Researcher: The target is the gliding motility lipoprotein GldH from Flavobacterium: MKAKLILFALVFVLTSCNKNEVYDEFNRDFSDNRWEAKDVKLFEFENIQSEGVCELKLHFGHISGFQFKEVPLEVEITTPDGKVETLPVVMKLIDESGNDIGDCTGDICDVFQTIKTFDILEKGKYKVAVKSKFTGPYLPNALGVGILIERQK

The starting antibody Fv is: VH: QVQLVQSGAEVKKPGSSVKVSCKASGGTSSRSYASWVRQAPGQGLEYLGYIYPRYDIARYNQKFKGRVTITADKSTSTAYMELSSLRSEDTAVYYCARTYTYYDDGREDEYWGQGTMVTVSS VL: DVVMTQSPLSLPVTLGQPASISCRSSQSVVRSEGNTQLYWFQQRPGQSPRRLIYKASNRDSGVPDRFSGSGSGTDFTLKISRVEAEDVGVYYCMQGIQSPRTFGQGTKLEIK

Modeller: Every structure and binding outcome here is computed rather than measured.

Researcher: Numbering runs sequentially along each chain, with H: and L: marking the antibody's heavy and light chains and target residues unprefixed. Which way, if any, do H:arginine 54 to isoleucine and H:tyrosine 103 to histidine together move binding?

Modeller: Sharply upward in the prediction, so this becomes the template, the best design so far, on which further mutations are made. H:Ile54 gives up arginine's salt bridge to Asp24 and contact with His59, stays against Phe26, and hydrogen-bonds to Arg28 through its backbone. H:His103 keeps Phe112 but leaves Asp103 and Asp110 for Leu148 and a hydrogen bond to Glu150. Nearby, H:Asp56 loses its salt bridge to Arg28. A hydrophobic residue may suit Phe26, and histidine may suit Glu150, but this round cannot divide the credit.

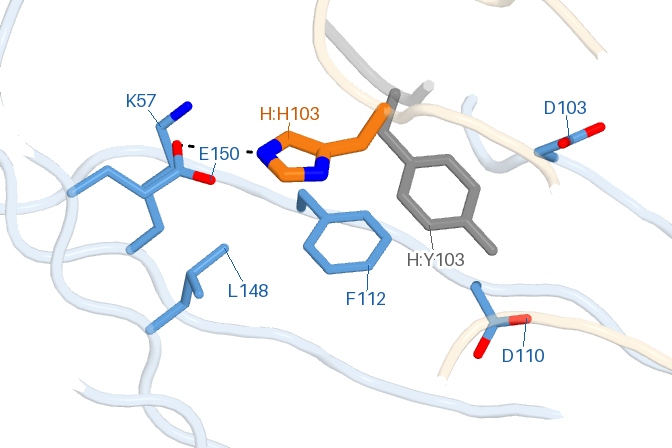
H:tyrosine 103 to histidine, with the old side chain gray, the new one orange, and target residues including Asp110, Phe112, Leu148 and Glu150 blue. Each close-up shows one of several predicted models, with close polar atoms joined by dashes; the text follows the consensus of the predictions, so the two can differ.

Researcher: Does H:arginine 31 to proline make a better or a worse binder?

Modeller: A worse one, as modelled, so the template stands. H:Arg31 forms a salt bridge with Asp24 and rests against Phe112, while proline keeps only the Phe112 contact. The lost charge need not be the cause, since proline also restricts the backbone, which may not suit this loop.

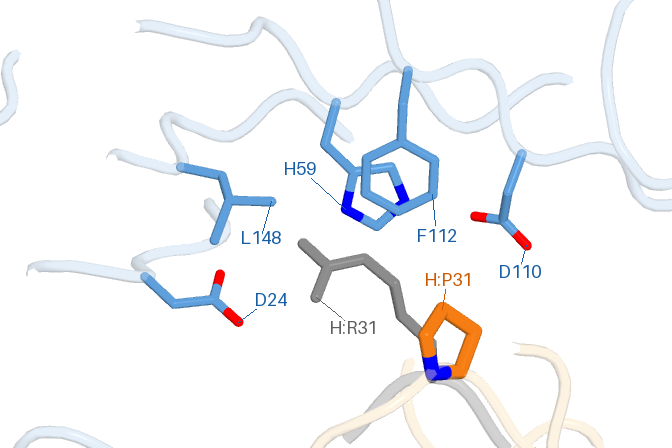
H:arginine 31 to proline, with target Asp24, His59 and Phe112.

Researcher: Say whether H:isoleucine 54 to alanine with H:aspartate 104 to glutamate raises binding.

Modeller: It doesn't; predicted binding falls steeply, and neither is kept. H:Ala54 retains the backbone hydrogen bond to Arg28 but no longer reaches Phe26. H:Asp104 pairs with Lys153, whereas the longer glutamate lies near the similarly charged Glu150. Lost packing and charge repulsion could both contribute.

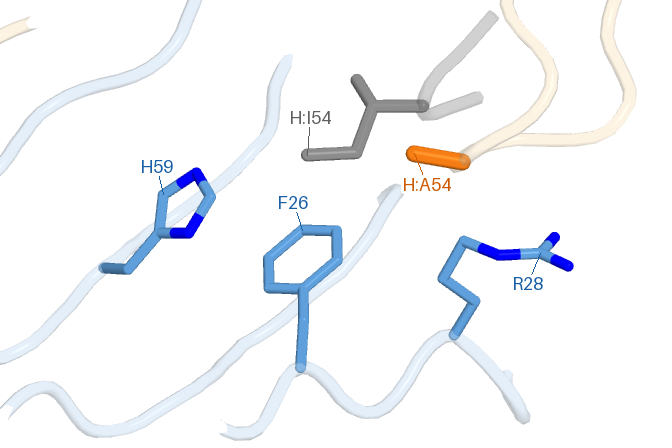
H:isoleucine 54 to alanine, with target Phe26, Arg28 and His59.

Researcher: Relative to the template, is the H:threonine 101 to lysine variant tighter or looser?

Modeller: Tighter, by prediction, and it becomes the template. Threonine only grazes Asp103. Lysine lies along it, forms a salt bridge with it, and hydrogen-bonds to Thr105 and the Cys104 backbone. H:Tyr52 also gains contact with Asp110. A long, positive side chain appears to suit this acidic strand by reaching partners that threonine cannot.

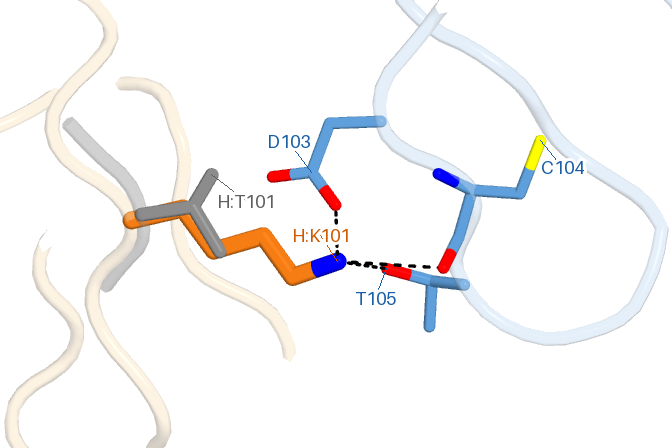
H:threonine 101 to lysine, with target Asp103, Cys104 and Thr105.

Researcher: Does H:histidine 103 to tyrosine bring stronger binding than the template's?

Modeller: No, computed binding weakens, so histidine stays. Both rings touch Phe112, but tyrosine, while adding contact with Leu148, loses the hydrogen bond to Glu150. This isolates one of the first round's mutations and suggests that histidine is useful because it places a polar group within reach of that carboxylate.

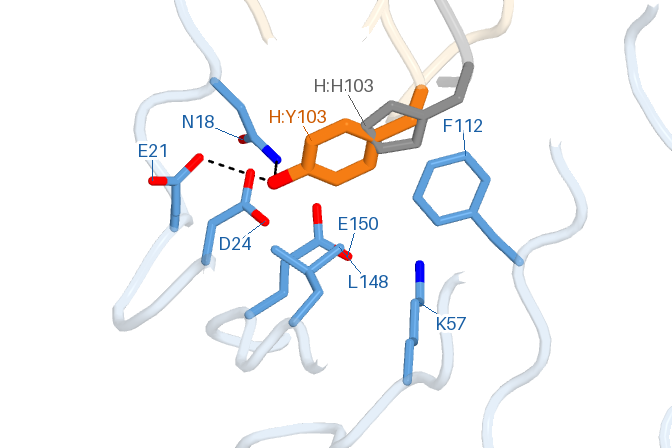
H:histidine 103 to tyrosine, with target Phe112, Leu148 and Glu150.

Researcher: In what direction, if any, does H:arginine 31 to isoleucine move binding?

Modeller: Predicted binding stays put, as does the template. Isoleucine loses arginine's salt bridge to Asp24 and hydrogen bond to His59, but still lies against His59 and Phe112. It also touches Asp110, against which H:Tyr52 stops packing. The charge seems dispensable here, which supports the idea that proline's problem is its backbone or its poorer packing.

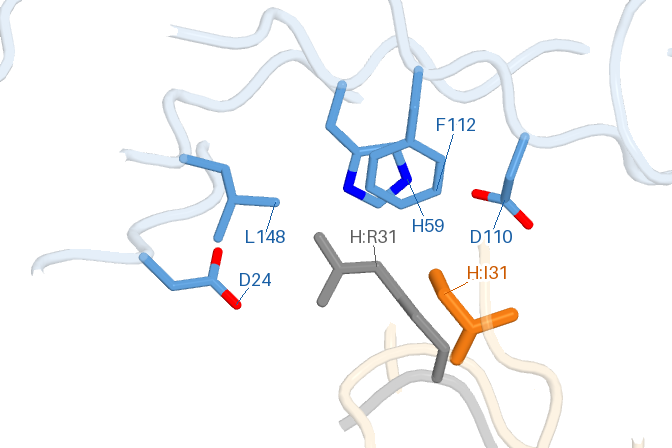
H:arginine 31 to isoleucine, with target Asp24, His59, Asp110 and Phe112.

Researcher: Is the binder better or worse with L:arginine 31 to leucine and L:arginine 101 to asparagine?

Modeller: Neither; it is predicted to be comparable, and the pair is not kept. L:Leu31 stays against Cys104 and meets Ser64, but loses the salt bridge to Asp100 and the hydrogen bond to the Gly106 backbone. L:Arg101 only brushes Thr105, and asparagine has no lasting contact. Elsewhere, H:Tyr50 lets go of Thr105, while H:Lys101 gains a salt bridge to Asp110 and L:Asn35 bonds to the Gly102 backbone. The gains and losses may cancel.

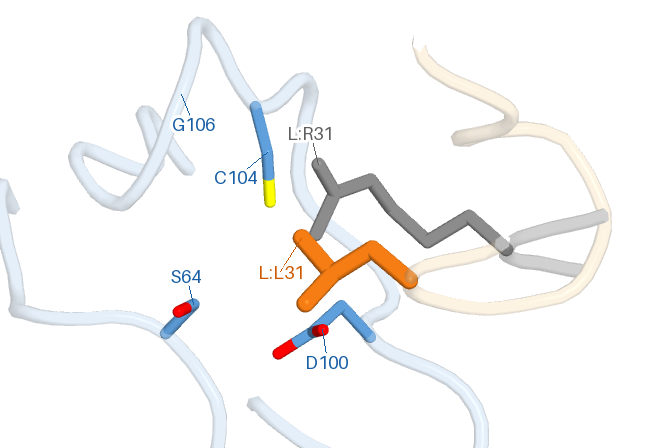
L:arginine 31 to leucine, with target Ser64, Asp100, Cys104 and Gly106.

Researcher: Say whether H:isoleucine 54 to leucine with L:glutamine 37 to methionine raises binding.

Modeller: It doesn't; modelled binding is flat, and the template is unchanged. H:Leu54 keeps the Phe26 contact, though without the backbone hydrogen bond to Arg28. L:Met37, like glutamine, hardly reaches Cys104, and L:Glu33 gains contact with Asp100. The mutations could each be neutral or could offset one another.

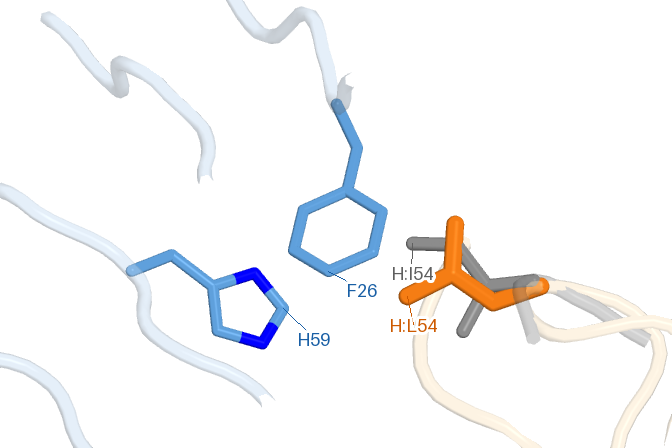
H:isoleucine 54 to leucine, with target Phe26 and His59.

Researcher: Is the H:tyrosine 55 to histidine variant tighter or looser than the template?

Modeller: Looser, in the prediction, so tyrosine stays. H:Tyr55 nestles among Phe26, Gly61, Ile108, Asp110 and Leu143, hydrogen-bonding to His59 and Asp110. Histidine keeps the hydrophobic neighbours and the Asp110 bond, but loses the His59 bond and the packing against Gly61 and Asp110. The smaller, more polar ring probably fills this site less well.

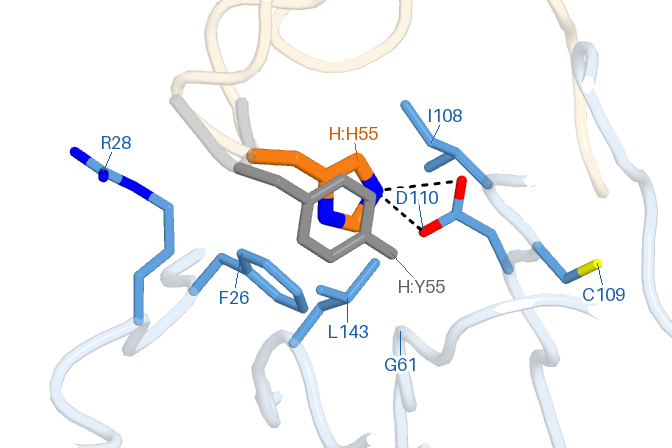
H:tyrosine 55 to histidine, with target Phe26, Gly61, Ile108, Asp110 and Leu143.

Researcher: Does H:isoleucine 54 to leucine on its own bring stronger binding?

Modeller: Yes, stronger binding is predicted, and this becomes the template. Both residues touch Phe26 and bond to Arg28 through the backbone. H:His103 gains contact with Leu148, while H:Arg31 loses its salt bridge to Asp24 and hydrogen bond to His59, so the contacts don't readily explain the gain. The earlier flat result suggests that L:Met37 offsets leucine's benefit.

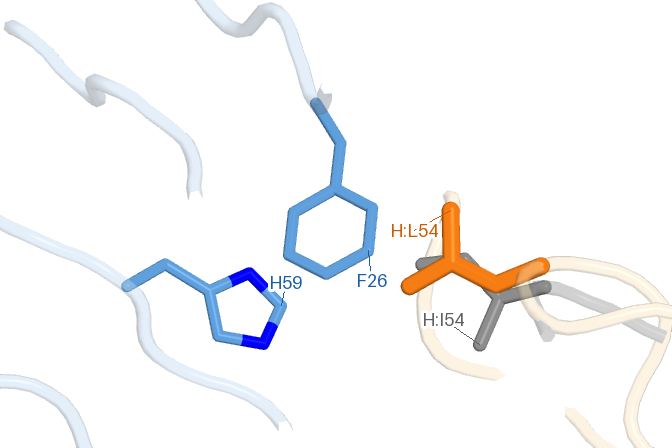
H:isoleucine 54 to leucine, beside target Phe26 and His59.

Researcher: Which way, if any, does H:tyrosine 55 to asparagine move binding?

Modeller: Far downward, as computed, and it is not kept. Asparagine only skims Phe26, Arg28 and Leu143, losing tyrosine's packing and its hydrogen bonds to Asp110 and Arg28. H:Lys101 also loses its bond to the Cys104 backbone. A short amide apparently cannot span the hydrophobic surface to reach Asp110.

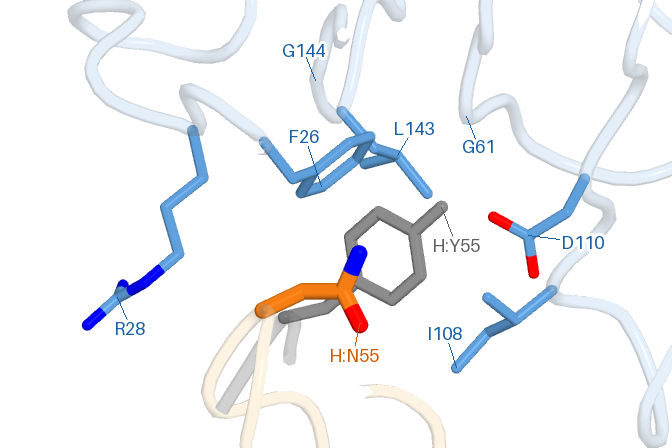
H:tyrosine 55 to asparagine, with target Phe26, Arg28, Asp110 and Leu143.

Researcher: Does H:tyrosine 52 to arginine give a better or a worse binder?

Modeller: Neither; expected binding is comparable, and the template keeps tyrosine. Arginine preserves the Ile108 contact, adds Thr105, and replaces tyrosine's packing and hydrogen bond at Asp110 with a salt bridge. H:Ile57 loses contact with Leu143. Either side chain seems able to lie along Ile108 while offering Asp110 a polar tip.

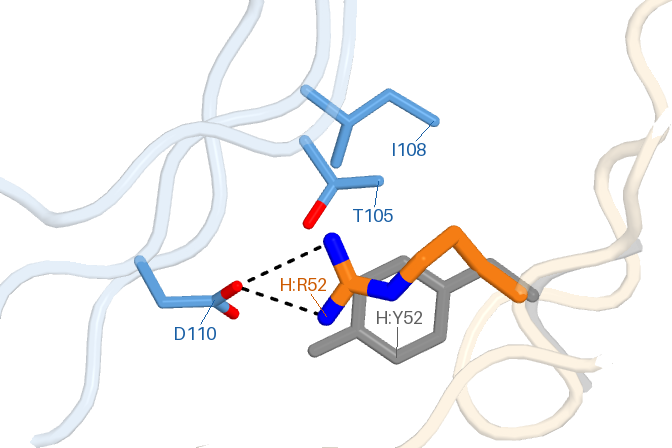
H:tyrosine 52 to arginine, with target Thr105, Ile108 and Asp110.

Researcher: Say whether H:tyrosine 55 to tryptophan raises binding.

Modeller: It doesn't; it greatly lowers predicted binding, so the template stands. Tryptophan still touches Phe26, Gly61 and Leu143 and bonds to Asp110. It trades packing against Ile108 and Asp110 for Arg28, His59 and Gly144, and loses the backbone bond to Arg28. The antibody shifts on the target, and H:Lys101 loses its Cys104 bond. The larger ring probably fits only by disturbing the surrounding interface.

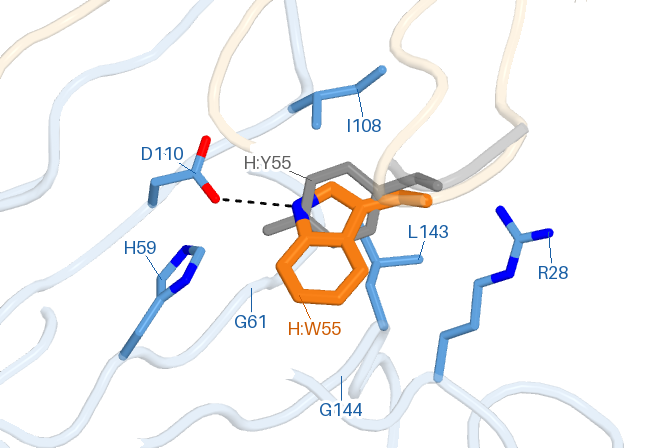
H:tyrosine 55 to tryptophan, with target Arg28, His59, Ile108, Asp110 and Gly144.

Researcher: With H:tyrosine 33 to glutamine and L:serine 32 to leucine, is binding tighter or looser?

Modeller: Looser, as modelled, and neither is carried forward. H:Gln33 keeps the Thr105 contact and adds a hydrogen bond there, while L:Leu32 touches Asn99 as serine does. These local contacts don't explain the decline. Farther off, H:Arg31 leaves Phe112 and bonds to Asp24 and His59, H:Lys101 loses its Cys104 bond, and H:His103 loses Leu148. Those changes may matter, but neither mutation can be singled out.

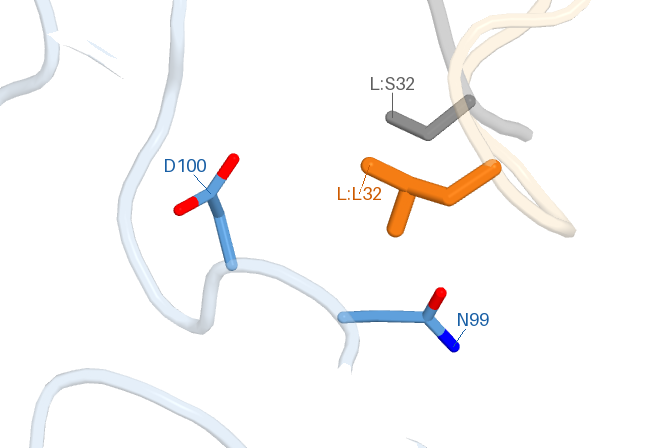
L:serine 32 to leucine, with target Asn99 and Asp100.

Researcher: Do H:arginine 31 to lysine and H:tyrosine 55 to glycine bring stronger binding?

Modeller: No, predicted binding weakens greatly, and the template stays. H:Lys31 still touches His59 and Phe112 but pairs with Asp24 instead of Asp103 and Asp110. H:Gly55 retains only a faint contact with Arg28. The antibody settles differently, with H:Asp104 near the like charge of Glu150. Given the other mutations at H:55, the missing ring is the likelier cause, though this round doesn't isolate it.

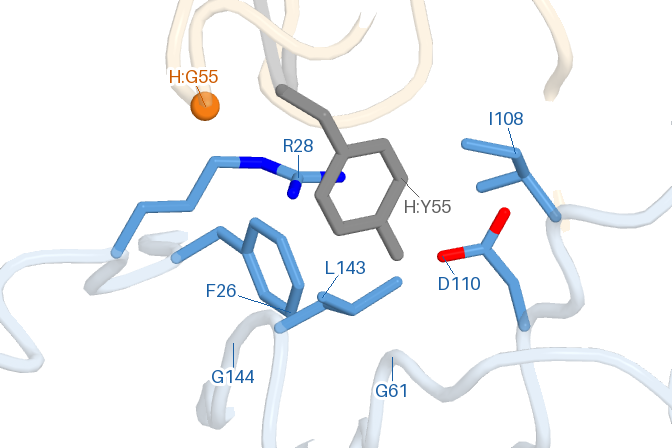
H:tyrosine 55 to glycine, with target Phe26, Arg28, Ile108, Asp110 and Leu143.

Researcher: Which design is best overall?

Modeller: The one carrying H:arginine 54 to leucine, H:threonine 101 to lysine and H:tyrosine 103 to histidine. It is predicted to bind far better than the start, with a confidently modelled interface.

Its sequence is: VH: QVQLVQSGAEVKKPGSSVKVSCKASGGTSSRSYASWVRQAPGQGLEYLGYIYPLYDIARYNQKFKGRVTITADKSTSTAYMELSSLRSEDTAVYYCARTYKYHDDGREDEYWGQGTMVTVSS VL: DVVMTQSPLSLPVTLGQPASISCRSSQSVVRSEGNTQLYWFQQRPGQSPRRLIYKASNRDSGVPDRFSGSGSGTDFTLKISRVEAEDVGVYYCMQGIQSPRTFGQGTKLEIK

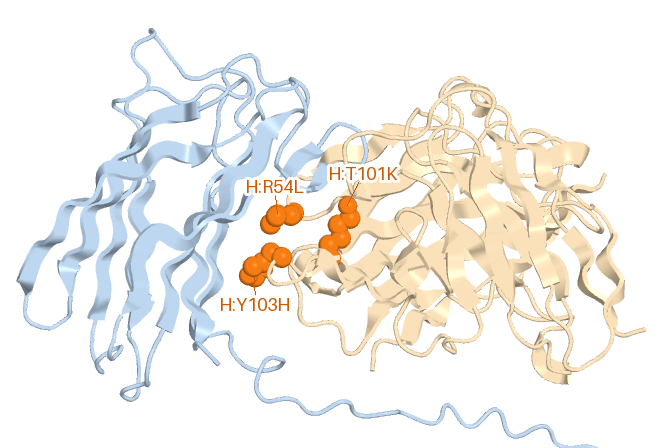
The final complex, with the target pale blue, the binder pale orange, and side chains that differ from the start as orange spheres.

Researcher: What does this target want from a binder?

Modeller: The predictions favor heavy-chain loops that cover the hydrophobic surface of Phe26, Ile108 and Leu143 while supplying partners for nearby acidic residues. H:Tyr55 is central, apparently combining a well-sized ring with a hydrogen bond to Asp110. Beside it, H:54 does best with an aliphatic side chain against Phe26, leucine ahead of isoleucine. Lysine is favored at H:101, facing Asp103, and histidine at H:103, against Phe112 and bonded to Glu150.

There is more freedom at H:31, which accepts isoleucine, and H:52, which accepts arginine. No variant with a light-chain mutation improves predicted binding. The predictions argue against smaller or larger replacements for H:Tyr55, proline at H:31 and tyrosine at H:103. They also disfavor H:Ala54 with H:Glu104, and H:Gln33 with L:Leu32, although those are assessed only as pairs.